Target, UPF0102 protein ACU52_00720 from Prevotellaceae: MAEHNNIGRWGEQKAAEYLEQHGFRIIWRDWRDGHRDIDIVAIDADCLVVVEVKTRRNADFMAPEQAVDARKIRNLSLAAAKFVRANNIEMPVRFDIVSVTGVPGGPCEINHIEDAFLPLSY

Starting nanobody, with both chains numbered sequentially: QVQLVESGGGLVQPGGRLRLSCAASGFVSSIFLFQWYRQSPGTERELVAAILVRTDRTDYGDSVKGRFTISRDNAKTTVYLEMNSLKPEDTATYYCSAVRGPEPYWGRGTQVTVSS

The two are predicted to dock like this:
């Protein structure tokens, strides 16, 4: 577990476990299409949920700098639109952030921000 | 309206292999994704593998990547999970799932037990 880029993969696994515990259904992990990646695609209630996972070793620098910057919002919005169009999905789309603080084998804290930003597809 | 029937489970020794099948029938139009999930008693369901209907692009959970392969037959009515190098921790009920909208379709599951 403590090998090659494993904290990010650990964080995504913890996020996936958290989401399933809270009634989300994971439908795809680590969607990659060119330069635009989605960490987790899930369904909650009637929405397709695009989840960005942020993993950190400690929480000292999390408040108030947790905001996803405009470039990331744009990239996620474009990735979601392409995923939806490629698969003829008719569900509304929502964007969530899951922050995972900790390290493998140690304490783990999850902060889940639902509907964290609006898509940029007009 | 969509029925999913899993088969192919059973008892196998560590290092062995099994092939699970999921026969899909009924009104299958607009299904965009098939998945295999698994669940052991007292745990949450875990995504094992997924396949997109339009492109046959596949995705795998970290614990099975490189050992399991999801595929579909030529008629695209049966979804398979080829499981190799099986470990005791792969012991679970395996469920086939089909996704069209917010509510997925589930099969009844097939039991896989890996023990010496």

All structures and binding effects here were computed rather than measured, and may be mistaken.

## Candidate 1: Pro104Ala

The binder's Pro104, in CDR3, rested against target Arg25. Pro104Ala was flagged as a gain in predicted affinity and replaced the starting design as the reference. Alanine still touched Arg25, and binder Arg54 reached target Asn88, but these contacts offered no clear explanation.

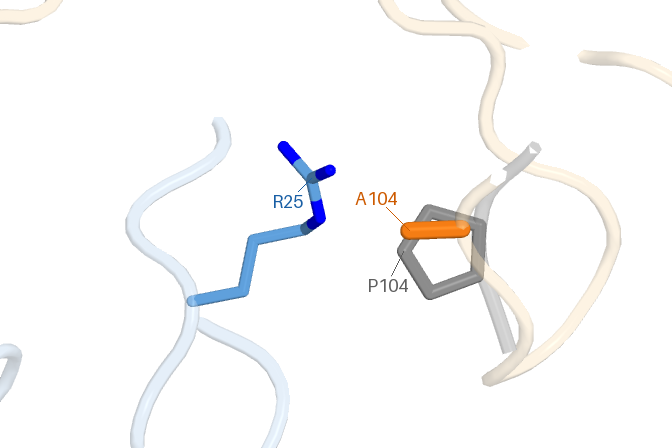
Pro104Ala beside target Arg25, with the old side chain gray, the new one orange and the target blue. In every panel, a dashed line is a polar contact in that particular model; the description keeps to bonds found in a majority of the models.

## Candidate 2: Ile51Lys/Arg54Phe

In CDR2, Ile51 had no consistent target contact, while Arg54 lay against target Asn87 and Asn88. This variant's predicted affinity rose above the reference, and both substitutions were kept. Lys51 made no lasting contact, Phe54 covered the same asparagines, and binder Thr55 gained packing with target Ala86 and a hydrogen bond to Asn87. A flat ring may have suited this helix end, though neither substitution was made alone.

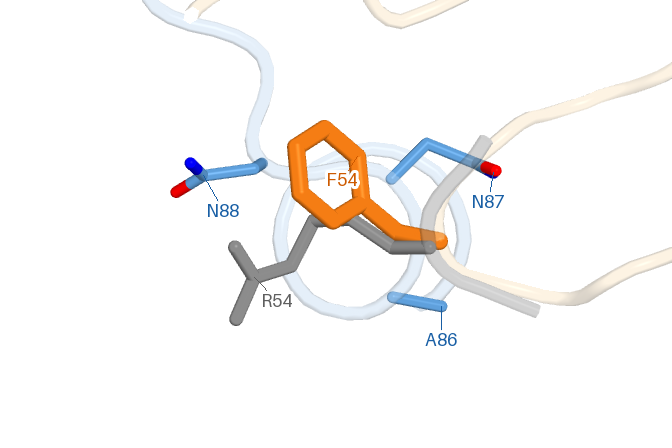
Arg54Phe near target Ala86, Asn87 and Asn88.

## Candidate 3: Leu33Ile/Leu52Pro

Leu33 in CDR1 touched target Ile27, and Leu52 in CDR2 spanned target Trp28, Trp31 and Asn87. Swapping in Leu33Ile/Leu52Pro gave a far weaker predicted binder. Ile33 retained its partner, but Pro52 reached only Trp28, and binder Thr55 lost its hydrogen bond. Proline may have underfilled the site or distorted the loop.

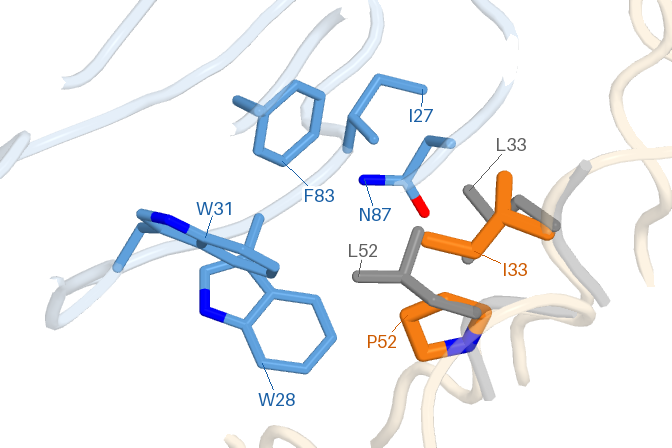
Leu33Ile/Leu52Pro with target Ile27, Trp28, Trp31 and Asn87.

## Candidate 4: Phe54Glu

The ring of Phe54 lay over target Asn87 and Asn88. With Phe54Glu introduced, modelled affinity fell. Glutamate reached the same residues, so the likely cost was exchanging a broad packing surface for a charge that neither asparagine could balance.

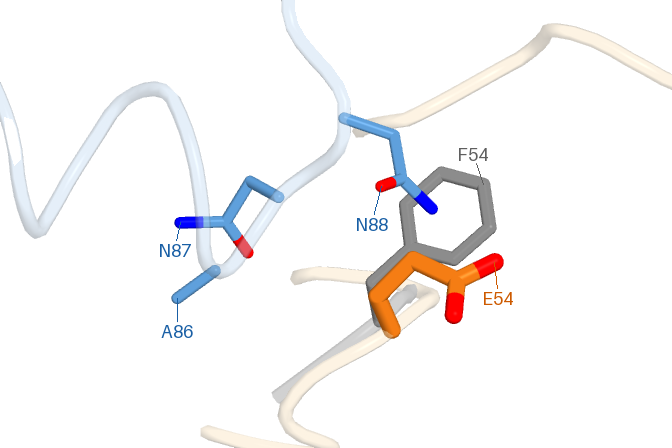
Phe54Glu near target Ala86, Asn87 and Asn88.

## Candidate 5: Thr58Ile

Thr58 in CDR2 only grazed target Trp28. Predicted affinity registered as flat for Thr58Ile, which was not kept. Isoleucine stayed equally peripheral. Binder Thr55 lost its hydrogen bond to target Asn87, suggesting that this bond mattered little.

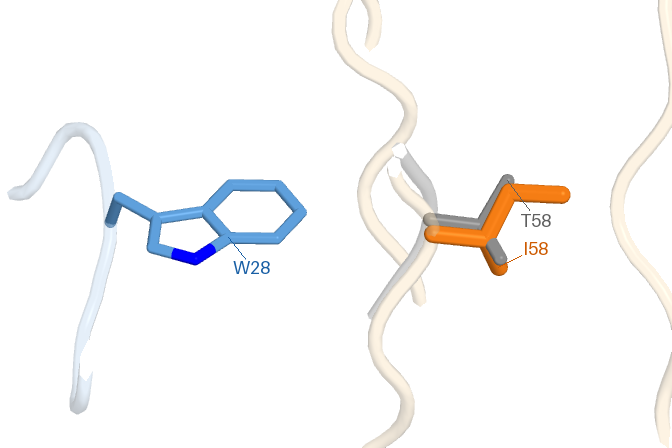
Thr58Ile beside target Trp28.

## Candidate 6: Leu52Asn/Phe54Arg

Leu52 contacted target Trp28, Trp31 and Asn87, while Phe54 covered target Asn87 and Asn88. The variant's computed affinity sank far below the reference. Its bound arrangement was too uncertain to assign contacts. Making two hydrophobic side chains polar plausibly undermined CDR2 packing.

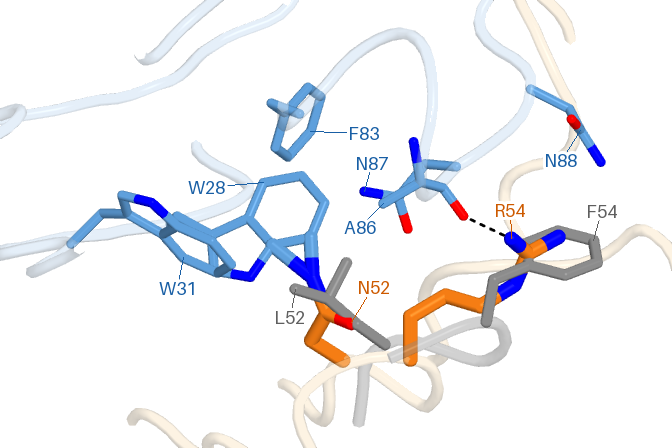
Leu52Asn/Phe54Arg with target Trp28, Trp31, Asn87 and Asn88.

## Candidate 7: Val99Trp

Val99 in CDR3 made only glancing contact with target Arg25 and Ile43. Putting in Val99Trp left the binder much weaker in the prediction. Tryptophan pressed against target Arg25, Ile27 and Ile43, but binder Ser97 lost its hydrogen bond to Arg25, and Ala104 its packing there. Binder Gln35 also lost its bond to the target's Ile26 backbone. The bulky ring probably crowded its neighbours away.

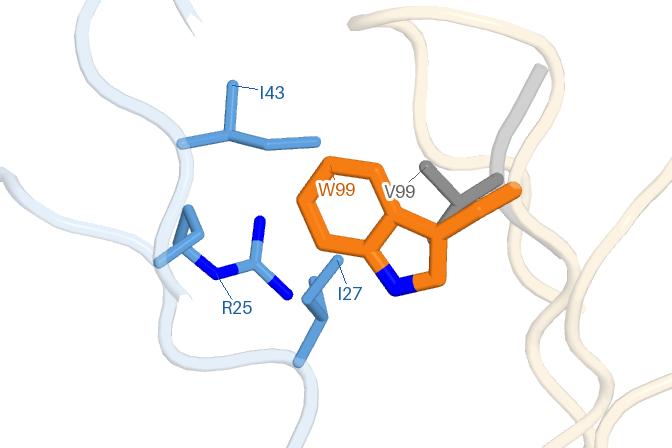
Val99Trp among target Arg25, Ile27 and Ile43.

## Candidate 8: Ala50Pro/Leu52Phe

Both CDR2 residues leaned on target Trp28, with Leu52 also reaching target Trp31 and Asn87. With Ala50Pro/Leu52Phe introduced, predicted affinity fell sharply. Both replacements still met Trp28, and Phe52 touched target Phe83 and Asn87, while binder Thr55 lost its hydrogen bond. Proline may have disturbed the strand, or phenylalanine may have been too large; the contacts did not settle which.

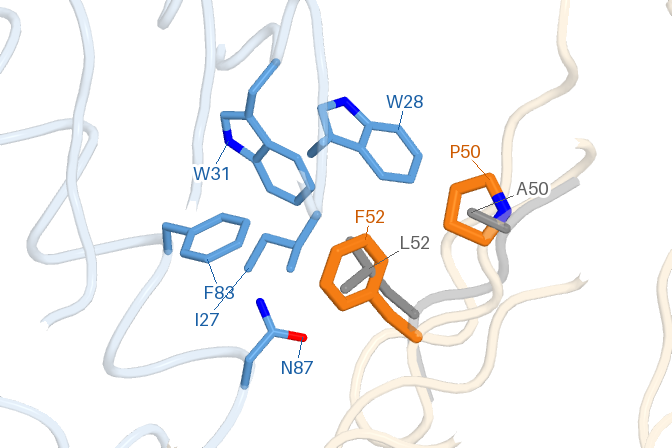
Ala50Pro/Leu52Phe with target Trp28, Trp31, Phe83 and Asn87.

## Candidate 9: Arg57Gln/Val99Thr

Arg57 in CDR2 lay along target Trp28 and Trp31 and hydrogen-bonded to the target's Arg32 backbone. Val99 brushed target Arg25 and Ile43. The affinity prediction for Arg57Gln/Val99Thr came back higher, making this the reference.

Gln57 stayed against Trp28 and hydrogen-bonded to Trp31, while Thr99 and the backbone of binder Pro102 both bonded to Arg25. Binder Leu33 gained contact with Trp28. In exchange, binder Gln35 and Thr55 lost their respective bonds to target Arg25 and Asn87, and binder Leu52 left Trp31. Threonine offered a hydroxyl without extra bulk, and glutamine removed a positive charge near target Arg32. Either could have helped.

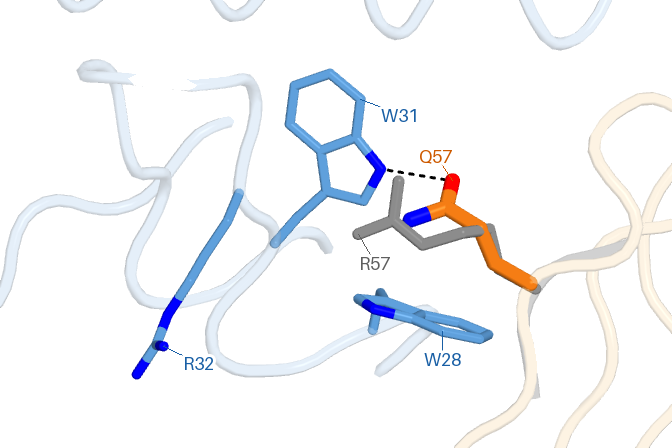
Arg57Gln beside target Trp28, Trp31 and Arg32.

## Candidate 10: Phe32Ser/Gln57Asn

Phe32 in CDR1 covered target Ile89 and Met91, while Gln57 touched target Trp28 and bonded to Trp31. This variant's expected affinity dropped below the reference. Ser32 merely skimmed target Asn87, and the shorter Asn57 kept the packing but not the bond. Both the uncovered hydrophobic patch and the reduced reach could have contributed.

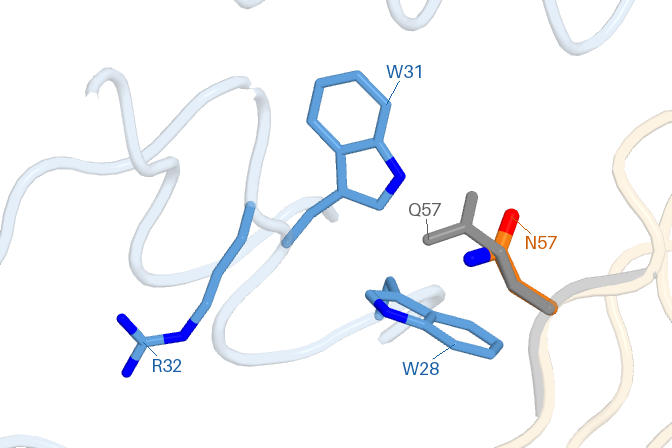
Gln57Asn beside target Trp28, Trp31 and Arg32.

## Candidate 11: Leu33Met/Thr99Val

Leu33 sat against target Ile27 and Trp28, and Thr99 hydrogen-bonded to target Arg25. Swapping in Leu33Met/Thr99Val produced a weaker modelled binder. Met33 held only Ile27, Val99 lightly brushed target Arg25, Ile27 and Ile43, and binder Leu52 lost a contact with target Phe83. The missing hydroxyl, looser packing or both were probably responsible.

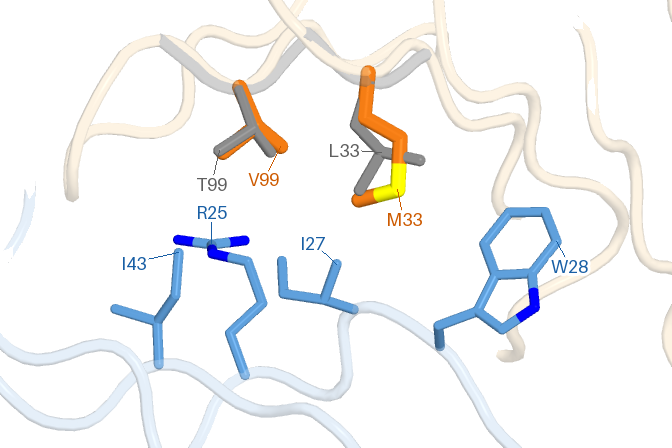
Leu33Met/Thr99Val with target Arg25, Ile27, Trp28 and Ile43.

## Candidate 12: Leu52Gly/Thr55Glu

In CDR2, Leu52 now nestled among target Trp28, Phe83 and Asn87, and Thr55 touched target Ala86. With Leu52Gly/Thr55Glu in place, computed affinity fell steeply. Gly52 scarcely reached Trp28 and Glu55 found no stable partner, although binder Phe32 picked up Asn87. Removing leucine likely left a hydrophobic gap, perhaps compounded by the lost threonine contact.

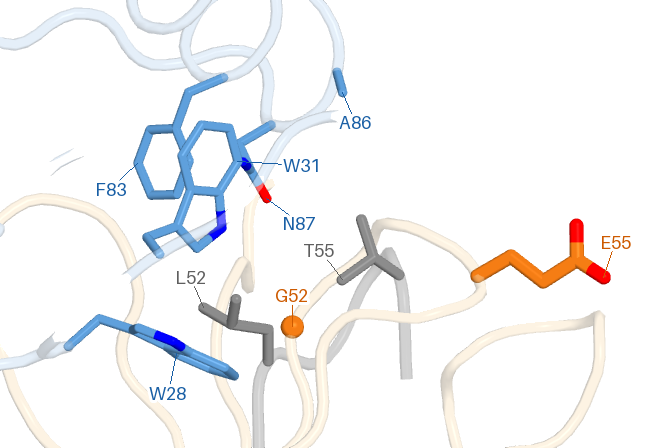
Leu52Gly/Thr55Glu with target Trp28, Phe83, Ala86 and Asn87.

## Candidate 13: Gln35Phe/Lys51Trp

Gln35 in CDR1 hydrogen-bonded to the target's Ile26 backbone, while Lys51 grazed target Trp28. Gln35Phe/Lys51Trp was flagged as a large loss in predicted affinity. Phe35 traded that bond for packing against target Ile27, and Trp51 remained marginal. Leaving a polar backbone group without its partner was a plausible cause, though the tryptophan could also have contributed.

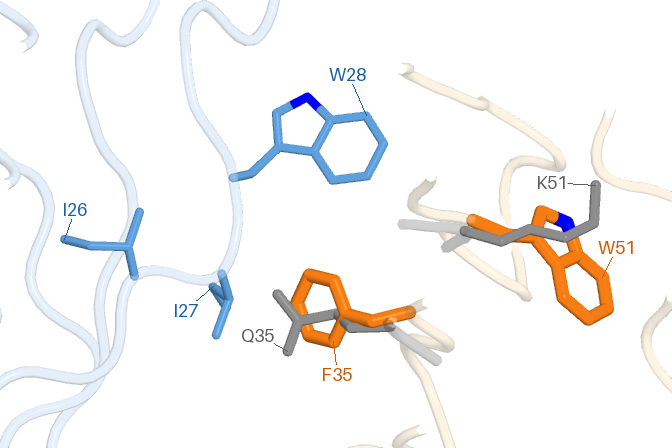
Gln35Phe/Lys51Trp near target Ile26, Ile27 and Trp28.

## Candidate 14: Lys51Ala

Lys51 had only a faint contact with target Trp28. The Lys51Ala variant's predicted affinity stayed about level with the reference, which retained lysine. Alanine was similarly remote. The lysine side chain thus seemed dispensable, pointing to Phe54 as the likelier source of candidate 2's gain.

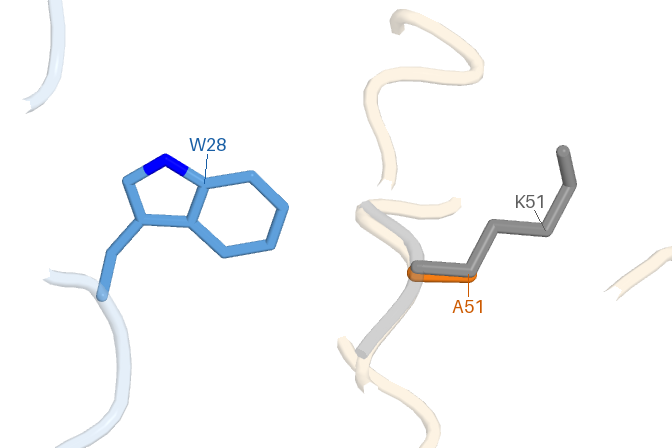
Lys51Ala near target Trp28.

## Candidate 15: Gln57Gly/Pro102Val

Gln57 engaged target Trp28 and Trp31. Pro102 in CDR3 rested on target Asp46 and Met91, its backbone bonding to target Arg25. Exchanging them for glycine and valine gave a weaker predicted binder. Val102 preserved proline's contacts and added target Ile43, whereas Gly57 lost the Trp31 bond and most contact with Trp28. That loss, or a less rigid CDR3, may have outweighed the extra packing.

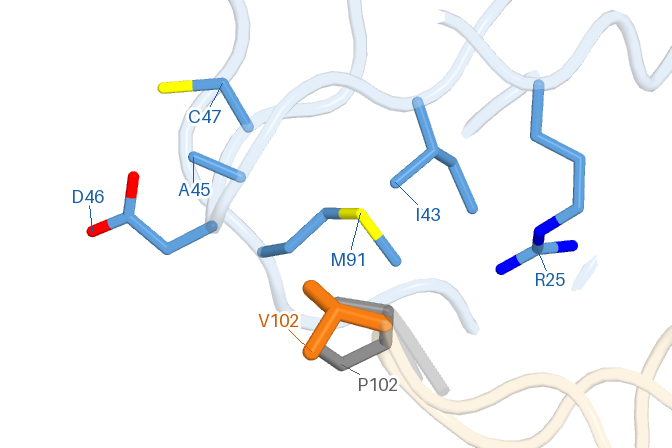
Pro102Val among target Arg25, Ile43, Asp46 and Met91.

## Candidate 16: Pro102Arg

Here Pro102, which contacted target Arg25, Asp46 and Met91, was changed alone. With Pro102Arg introduced, modelled affinity fell. Arginine kept those contacts and added a salt bridge to Asp46. The charge pair probably did not repay the loss of proline's compact, loop-stiffening ring.

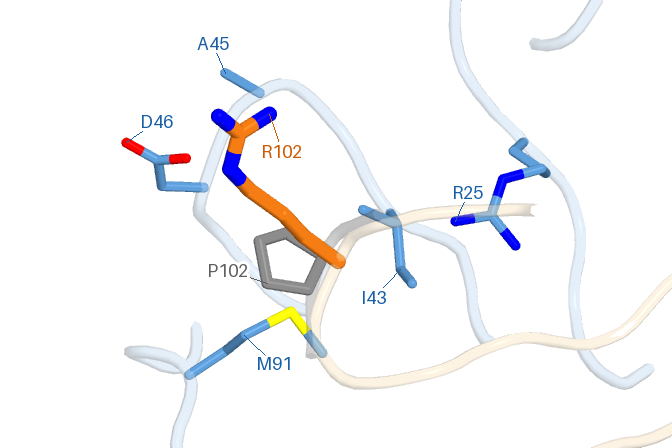
Pro102Arg among target Arg25, Asp46 and Met91.

## What the predictions favored

Candidate 9 was the best overall, carrying Ile51Lys/Arg54Phe/Arg57Gln/Val99Thr/Pro104Ala. Its interface was confidently modelled, and it was predicted to bind far better than the starting design.

Final sequence: QVQLVESGGGLVQPGGRLRLSCAASGFVSSIFLFQWYRQSPGTERELVAAKLVFTDQTDYGDSVKGRFTISRDNAKTTVYLEMNSLKPEDTATYYCSATRGPEAYWGRGTQVTVSS

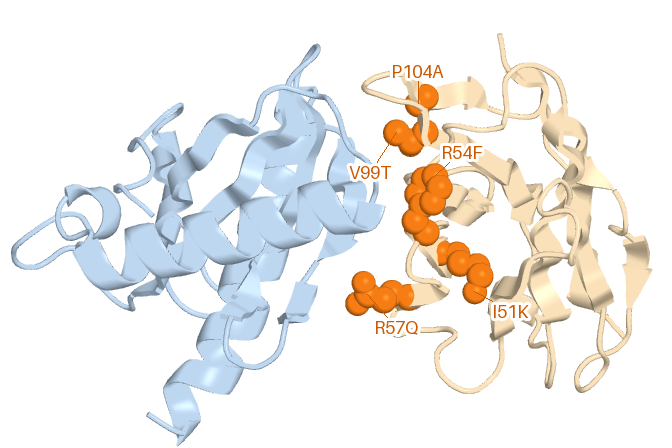
The final complex, with the target pale blue, the binder pale orange and the substituted side chains as orange spheres.

The predictions favored closely fitted hydrophobic side chains around target Ile27, Trp28 and Phe83, supplied by binder Leu33, Ala50 and Leu52. Every candidate replacing Leu52 fared far worse, though each carried a second substitution. The preferred design also had aromatic rings at binder position 32, over target Ile89 and Met91, and at 54, over target Asn87 and Asn88.

Neutral hydrogen-bonding groups suited the polar sites: binder Gln35 for the target's Ile26 backbone, Gln57 for target Trp31, and Thr99 for target Arg25, supported by the binder's compact Pro102 and Ala104. Binder positions 51 and 58 appeared more tolerant.

The predictions argued against bulk at binder position 99, glutamate at 54 and arginine at 102 and, less directly, against proline or glycine at the CDR2 contacts. An added contact or salt bridge was not enough to improve a design.